Scientist: The target is a bacterial PqqD family protein, possibly one domain of it. Its sequence is: METIDTILDFLRREGRLTELAVSPSGFVFDPRSGQSYTLNPTGVFFLTQLRDGGDAATAASAAAEQFGVSCALTRGAVEGFVRQLKRVLA
The starting binder is a 118-residue nanobody, numbered here in simple order along the chain: QVQLQESGGGLVQAGGSLRLSCAASGYTSSIYETGWYRQAPGKEREFVAAITRGGGTNYADSVKGRFTISRDNAKNTVYLQMNSLKPEDTAVYYCAAEETGSGFFKYWGQGTQVTVSS

This is the structural model for those sequences.
Amino acid sequence: METIDTILDFLRREGRLTELAVSPSGFVFDPRSGQSYTLNPTGVFFLTQLRDGGDAATAASAAAEQFGVSCALTRGAVEGFVRQLKRVLA
Amino acid sequence: QVQLQESGGGLVQAGGSLRLSCAASGYTSSIYETGWYRQAPGKEREFVAAITRGGGTNYADSVKGRFTISRDNAKNTVYLQMNSLKPEDTAVYYCAAEETGSGFFKYWGQGTQVTVSS
Repeated sequence: METIDTILDFLRREGRLTELAVSPSGFVFDPRSGQSYTLNPTGVFFLTQLRDGGDAATAASAAAEQFGVSCALTRGAVEGFVRQLKRVLA
Repeated sequence: QVQLQESGGGLVQAGGSLRLSCAASGYTSSIYETGWYRQAPGKEREFVAAITRGGGTNYADSVKGRFTISRDNAKNTVYLQMNSLKPEDTAVYYCAAEETGSGFFKYWGQGTQVTVSS
């Protein structure tokens, strides 16, 4: 099982997070693949945190504060988000 | 597989109200977050509101205070109560659902037209 830190290191090394075009409504365009995606508000928040250089644990804690939910929930959500990013960007 | 069906759209005068429904069928136990988007003629589709299984809500600034998203777990249905409607709210409204906490809306309905006349 690949760790989320390993996935993030890969995505960052490949420049994948910084080259995405993201709209306020959560639309994401990947110029490398030409594909478009729609993120929910939590996904937009995670992408912003991770693009700013934050690690997954920090993003989860920030989301718990931002959305008023438990850290246990946001830790699972950020893991799911990062794995989905690899699936669609790699 | 999850299927989403919107209903409740129609023609309404400015200041009026409408209630949209998004009924989910299929593997609905996997749905974590359900949201509403809208697309007006000549504009990009935009986020309106979303609700999580835990009850957390998010609203676009343009609808905050006028729209309320809610859910009925027994019916696998999410509602969008739209009050104080304006002509600017005229759009096709789409329901979207995320499964497994991925942060991506994967499933989409076909849309329901809302027209607000002045």
Where does the one sit on the other?

Colleague: In the model, the nanobody covers a patch built from a target strand (Y37, T38, L39), the turn after it (N40, P41), and a helix further along (A77, G80, F81, Q84, L85). Binder F104, in CDR3, is the greasy centre, lying against target Y37, L39, F81, Q84, L85 and V88. Next to it, binder F105 covers T38, L39 and N40 and pairs backbone to backbone with T38. Binder G103 pairs the same way with N40, whose other hydrogen bonds go to binder E33 and E98. Binder A50 and N58, in CDR2, rest on P41. At the edge, framework residues Y37, R45 and F47 of the binder reach target F27, T38, S25 and P41, and W108 covers T38.

Scientist: How far can I trust what you say about each change?

Colleague: Treat it as computation throughout: a structure prediction model builds each complex, and its interface score, not a laboratory assay, decides whether a variant counts as better or worse.

Scientist: Then take the first variant, S102Y, in CDR3 of the binder. What does it do?

Colleague: It underperforms the starting design in silico by a wide margin, so the start remains the running best. S102 sits against target Q84; with tyrosine, the model settles on no placement it trusts, so no new contacts can be read. Tyrosine is far larger than serine, and it may simply be too big here.

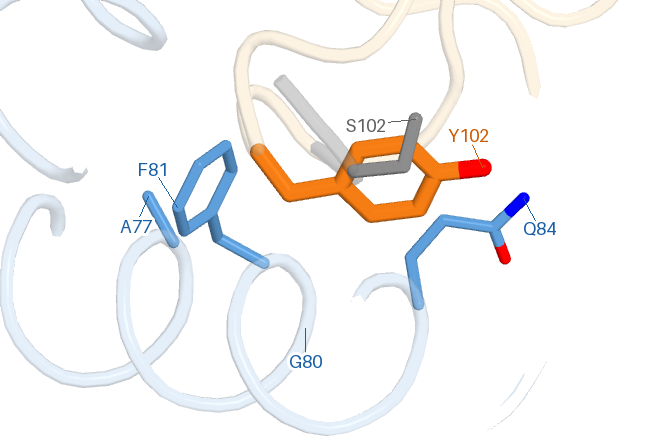
Close-up of S102Y near target A77, G80, F81 and Q84, with the old side chain gray, the new one orange and the target blue. Each close-up shows one of several predicted models, with close polar atoms joined by dashes; the description keeps to bonds found in a majority of the models.

Scientist: Next is A50V, in CDR2. Does the mutation help?

Colleague: No, it is expected to hurt badly, and A50 stays. The alanine touches target P41, while the valine variant has no reliable pose to compare. Valine is only modestly larger, so the likely inference is that there is little spare room beside P41.

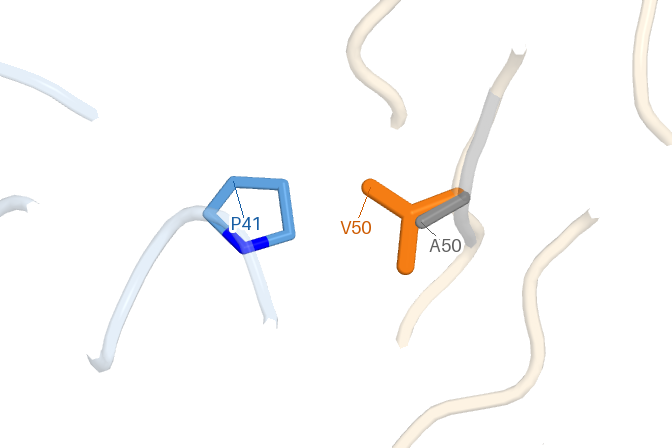
Close-up of A50V beside target P41, with the variant laid onto the earlier design's pose.

Scientist: What about F105R, in CDR3?

Colleague: Predicted affinity is much lower, and the running best is unchanged. F105 lies over target T38, L39 and N40 and also pairs with T38 through its backbone. None of this can be confirmed for arginine, since the model is unsure of the complex. Putting a positive charge where an aromatic ring was is a plausible cause.

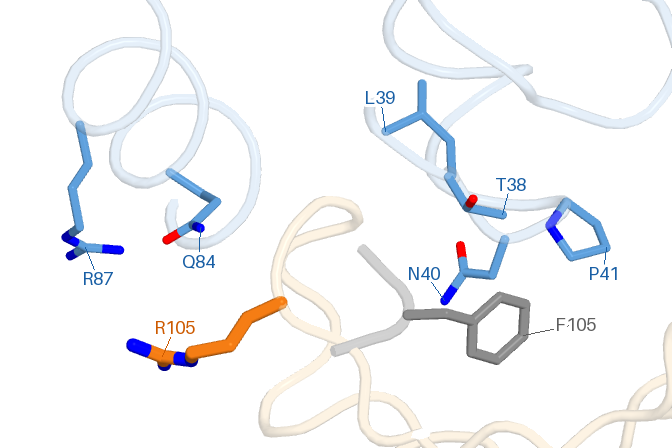
Close-up of F105R near target T38, L39, N40, P41, Q84 and R87, with the variant laid onto the earlier design's pose.

Scientist: And the gentler mutation at that position, F105Y?

Colleague: It also underperforms in silico, clearly though less severely than arginine, and F105 is kept. The ring survives, but the predicted pose is again too uncertain to show which contacts do. Tyrosine adds a polar hydroxyl to phenylalanine, which may be unwelcome at this spot.

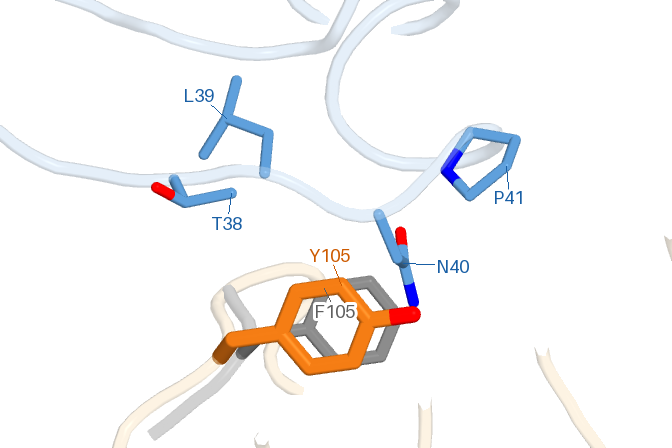
Close-up of F105Y near target T38, L39, N40 and P41.

Scientist: Back in CDR2, how does N58Y fare?

Colleague: Much worse than the running best, by prediction, so it is dropped. N58 rests on target P41, and no dependable contact replaces that one when tyrosine comes in. The added bulk could be the trouble, though the contacts cannot show it.

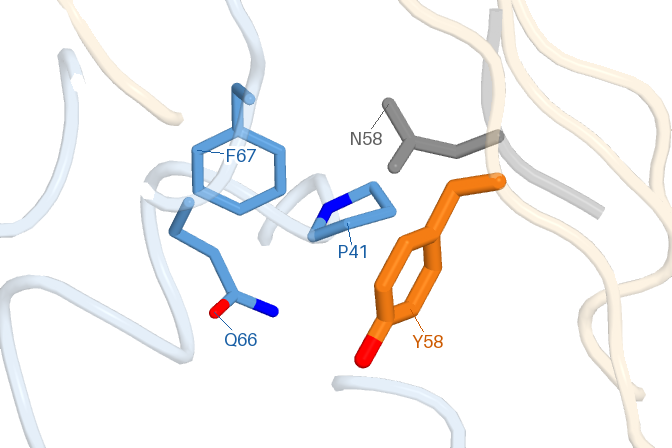
Close-up of N58Y near target P41, Q66 and F67.

Scientist: Now G101T, in CDR3. What happens when a glycine gains a side chain?

Colleague: This variant is expected to hurt a great deal, and G101 remains. The glycine only grazes target A77, G80 and F81, so little is there to lose. The threonine complex isn't predicted with confidence, and the contacts leave the size of the drop unexplained.

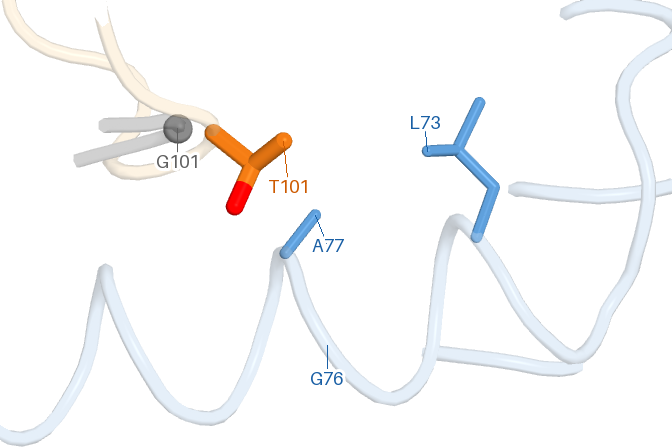
Close-up of G101T near target L73, G76 and A77.

Scientist: A50Y puts an aromatic ring in CDR2. Better or worse?

Colleague: Far worse in silico, so alanine holds its place. Its contact with target P41 has no trustworthy counterpart in the variant. Tyrosine is much larger than valine, which already fails here, so both results fit a position that tolerates little size.

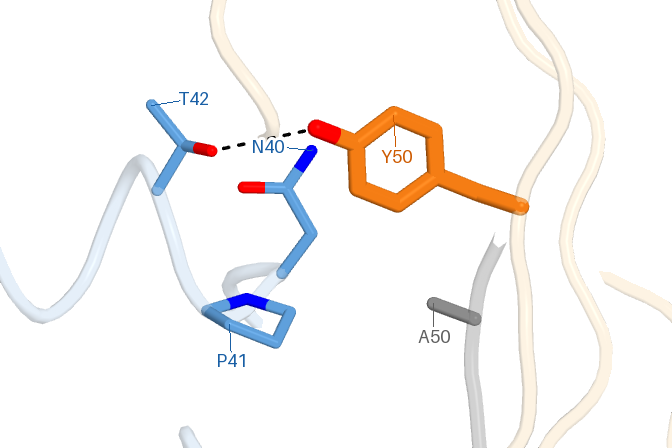
Close-up of A50Y near target N40, P41 and T42.

Scientist: What does G103D do, in CDR3?

Colleague: Predicted affinity falls sharply, and the running best is still the starting design. G103 joins target N40 through a bond between the two backbones, and that link can't be confirmed once aspartate is there. Aspartate brings both a side chain and a negative charge, and either might disturb this tight stretch.

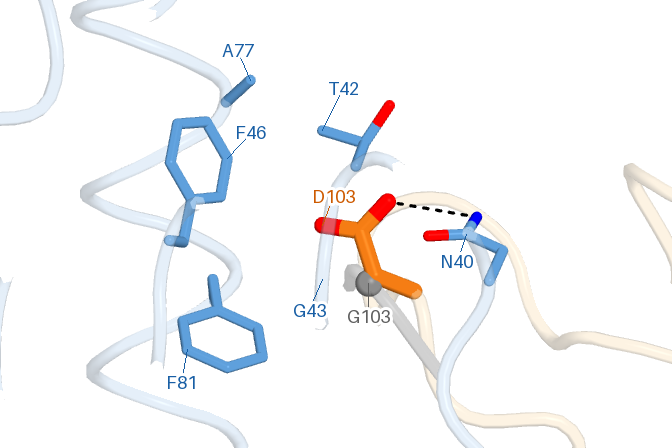
Close-up of G103D near target N40, T42, G43, F46, A77 and F81.

Scientist: Position 101 again, this time G101N. Which way does it go?

Colleague: It outperforms the running best in silico by a large margin, so G101N is carried forward. Where glycine made only slight contact, N101 lies against target A77 and its backbone pairs with that of F81. The cost is small: F105 no longer touches L39. Threonine fails here, so a side chain alone isn't enough; asparagine's polar amide may suit the edge of this helix.

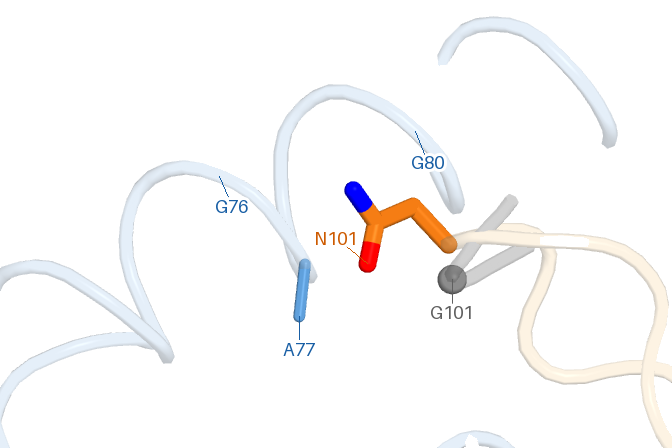
Close-up of G101N near target G76, A77 and G80.

Scientist: With N101 in place, does F105Y look any different?

Colleague: It is again expected to hurt, now by a large margin, so F105 stays. This time the pose is readable. Y105 keeps the backbone pairing with target T38 and still covers T38 and N40, trading P41 for L39. The losses are elsewhere: binder Y37 gives up target F27 and its side chain's hydrogen bond to the backbone of S25, and the backbone of binder F47 lets go of S25. The extra hydroxyl may shift how the nanobody sits, but that is an inference.

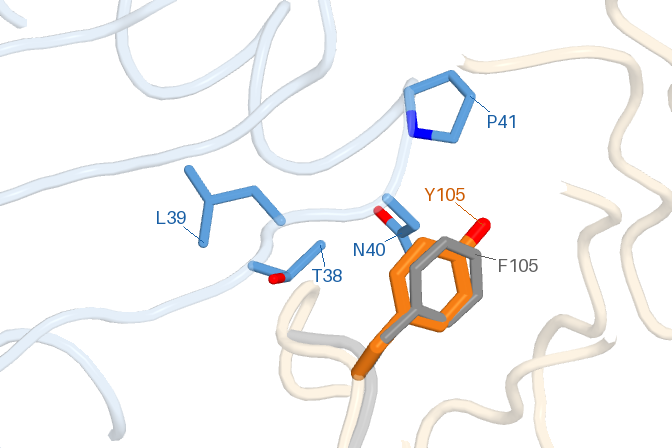
Close-up of F105Y on the design carrying N101, near target T38, L39, N40 and P41.

Scientist: How about S102L, in CDR3?

Colleague: It falls far below the running best in the predictions, and S102 is retained. Serine's contact with target Q84 gives way to a complex the model can't place firmly. Leucine is larger and has no polar group, a doubtful partner for polar Q84.

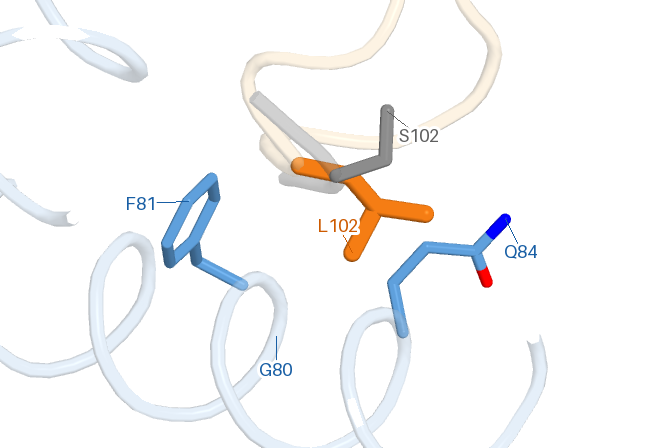
Close-up of S102L near target G80, F81 and Q84.

Scientist: And the opposite direction, S102G?

Colleague: Also much worse in silico, so serine remains. Glycine has no side chain to offer target Q84, and the modelled interface is no longer confident. That suggests the position needs something there, even if tyrosine and leucine are the wrong things.

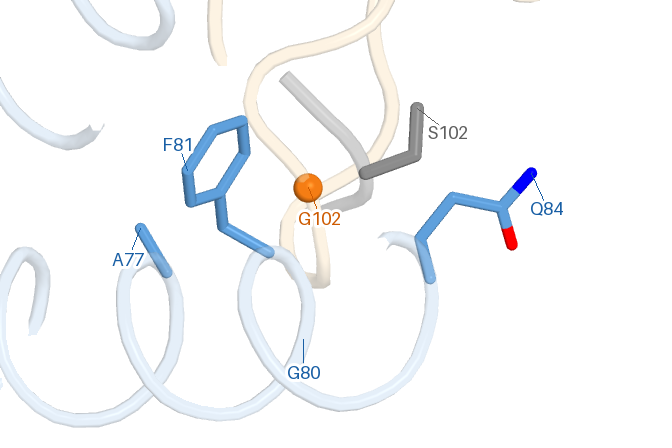
Close-up of S102G near target A77, G80, F81 and Q84.

Scientist: Does A50L do anything useful in CDR2?

Colleague: No, predicted affinity is far lower, and the mutation isn't kept. As with valine and tyrosine, the contact with target P41 can't be recovered from a reliable pose. All three are bigger than alanine, which strengthens the inference that size is the problem.

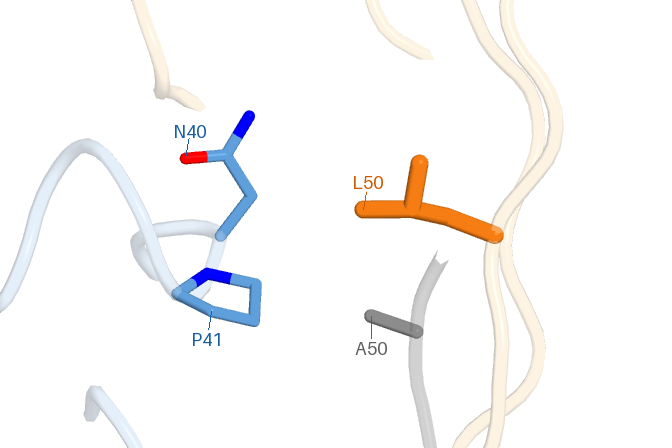
Close-up of A50L near target N40 and P41.

Scientist: What about Y32S, in CDR1?

Colleague: It is expected to hurt, plainly but not drastically, so Y32 stays. The tyrosine only brushes target L73, and serine has no lasting contact with the target at all. Two other bonds vanish too: E33 to T42, and the backbone pairing of N101 with F81. Losing a large aromatic side chain may loosen this edge, even though it touches little directly.

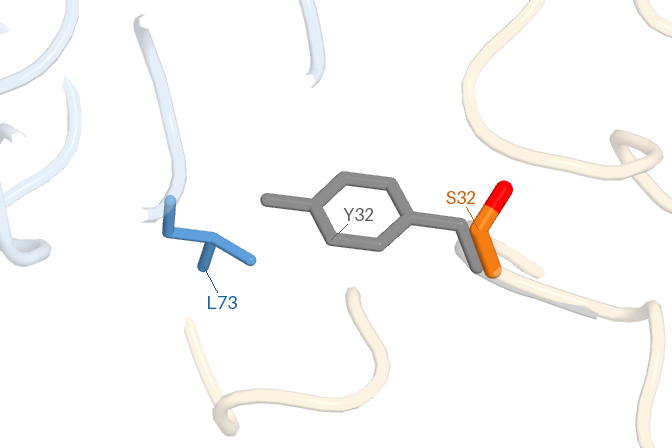
Close-up of Y32S near target L73.

Scientist: Next door, E33D keeps the charge and shortens the side chain. What is the verdict?

Colleague: It outperforms the running best in silico, by a clear margin, and joins G101N in the design. E33 lies on target N40 and bonds to T42; D33 bonds to N40 instead. The variant also loses the side-chain bond from binder Y37 to the backbone of S25, and the N101 pairing with F81. The count of contacts therefore doesn't explain the gain; the shorter acid may just fit better beside N40.

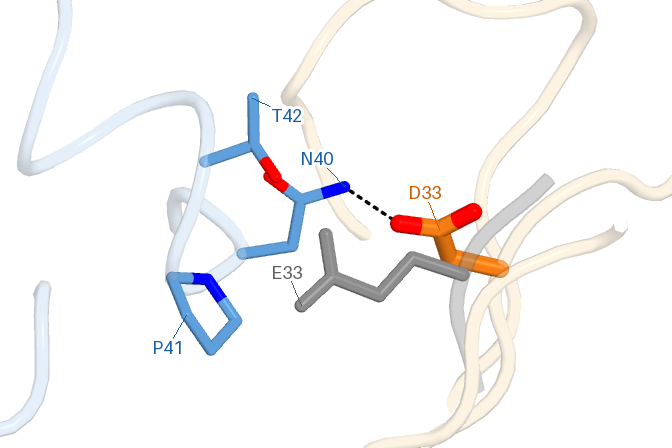
Close-up of E33D near target N40, P41 and T42.

Scientist: S102N, then, in CDR3?

Colleague: Predicted affinity is higher, again clearly, so S102N is carried forward with G101N and E33D. Serine reaches only target Q84, while N102 covers both G80 and Q84. In exchange, F104 loses L85 and V88. A side chain that is polar and of middling size fits all the results here, since glycine, leucine and tyrosine each fail.

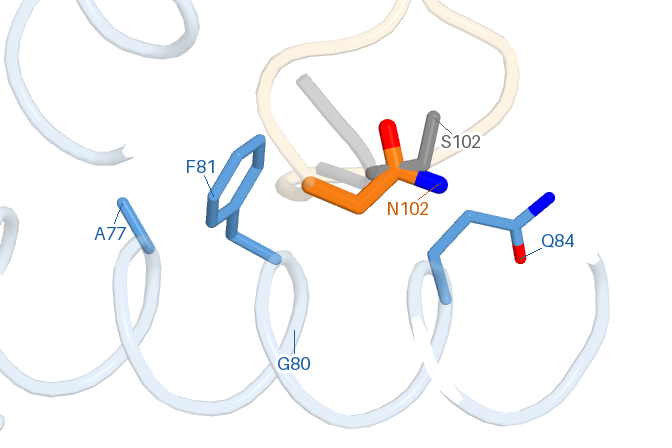
Close-up of S102N near target A77, G80, F81 and Q84.

Scientist: And N58M, in CDR2?

Colleague: It underperforms the running best by a wide margin in silico, so N58 is kept. Oddly, M58 touches the same two target residues as N58, P41 and F67, so the contacts don't account for the drop. Swapping a polar side chain for a greasy one is a possible reason, no more.

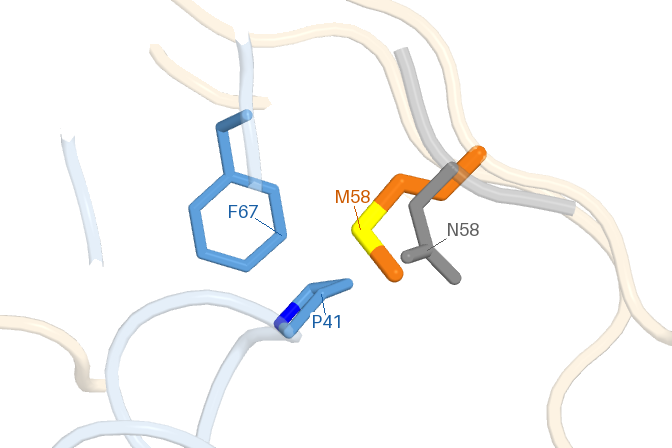
Close-up of N58M near target P41 and F67.

Scientist: Where does that leave the design?

Colleague: The overall best is the start plus E33D/G101N/S102N, predicted to be far better than the starting nanobody, with a confident modelled interface. Its sequence is: QVQLQESGGGLVQAGGSLRLSCAASGYTSSIYDTGWYRQAPGKEREFVAAITRGGGTNYADSVKGRFTISRDNAKNTVYLQMNSLKPEDTAVYYCAAEETNNGFFKYWGQGTQVTVSS

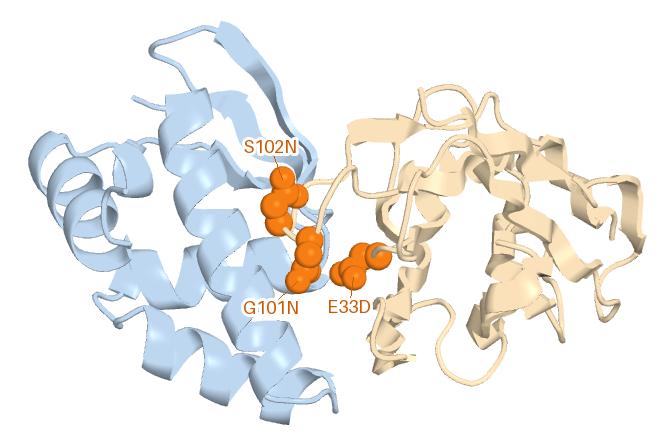
The whole final complex, with the target in pale blue, the binder in pale orange, and the side chains that differ from the start as orange spheres.

Scientist: So what does this target want from a binder?

Colleague: The predictions favor an aromatic centre in CDR3. F104 fills the space between the target's strand and helix, though no mutation tests it, and F105 is best left as phenylalanine, since tyrosine fails twice and arginine fails too. Beside them, G103 should stay bare; aspartate is the only replacement tried.

Along the helix at A77, G80 and Q84, they favor medium-sized polar side chains: asparagine at both 101 and 102. Threonine at 101 is to be avoided, as are glycine, leucine and tyrosine at 102.

Facing N40, a short acid at 33 is preferred to the longer one, while E98 offers a second, untested hydrogen bond. Y32 is worth keeping over serine, despite its slight contact.

Around P41, restraint pays. Position 50 wants alanine, as valine, leucine and tyrosine all score far worse, and position 58 wants its asparagine rather than tyrosine or methionine. Whether the final nanobody truly binds is still unknown.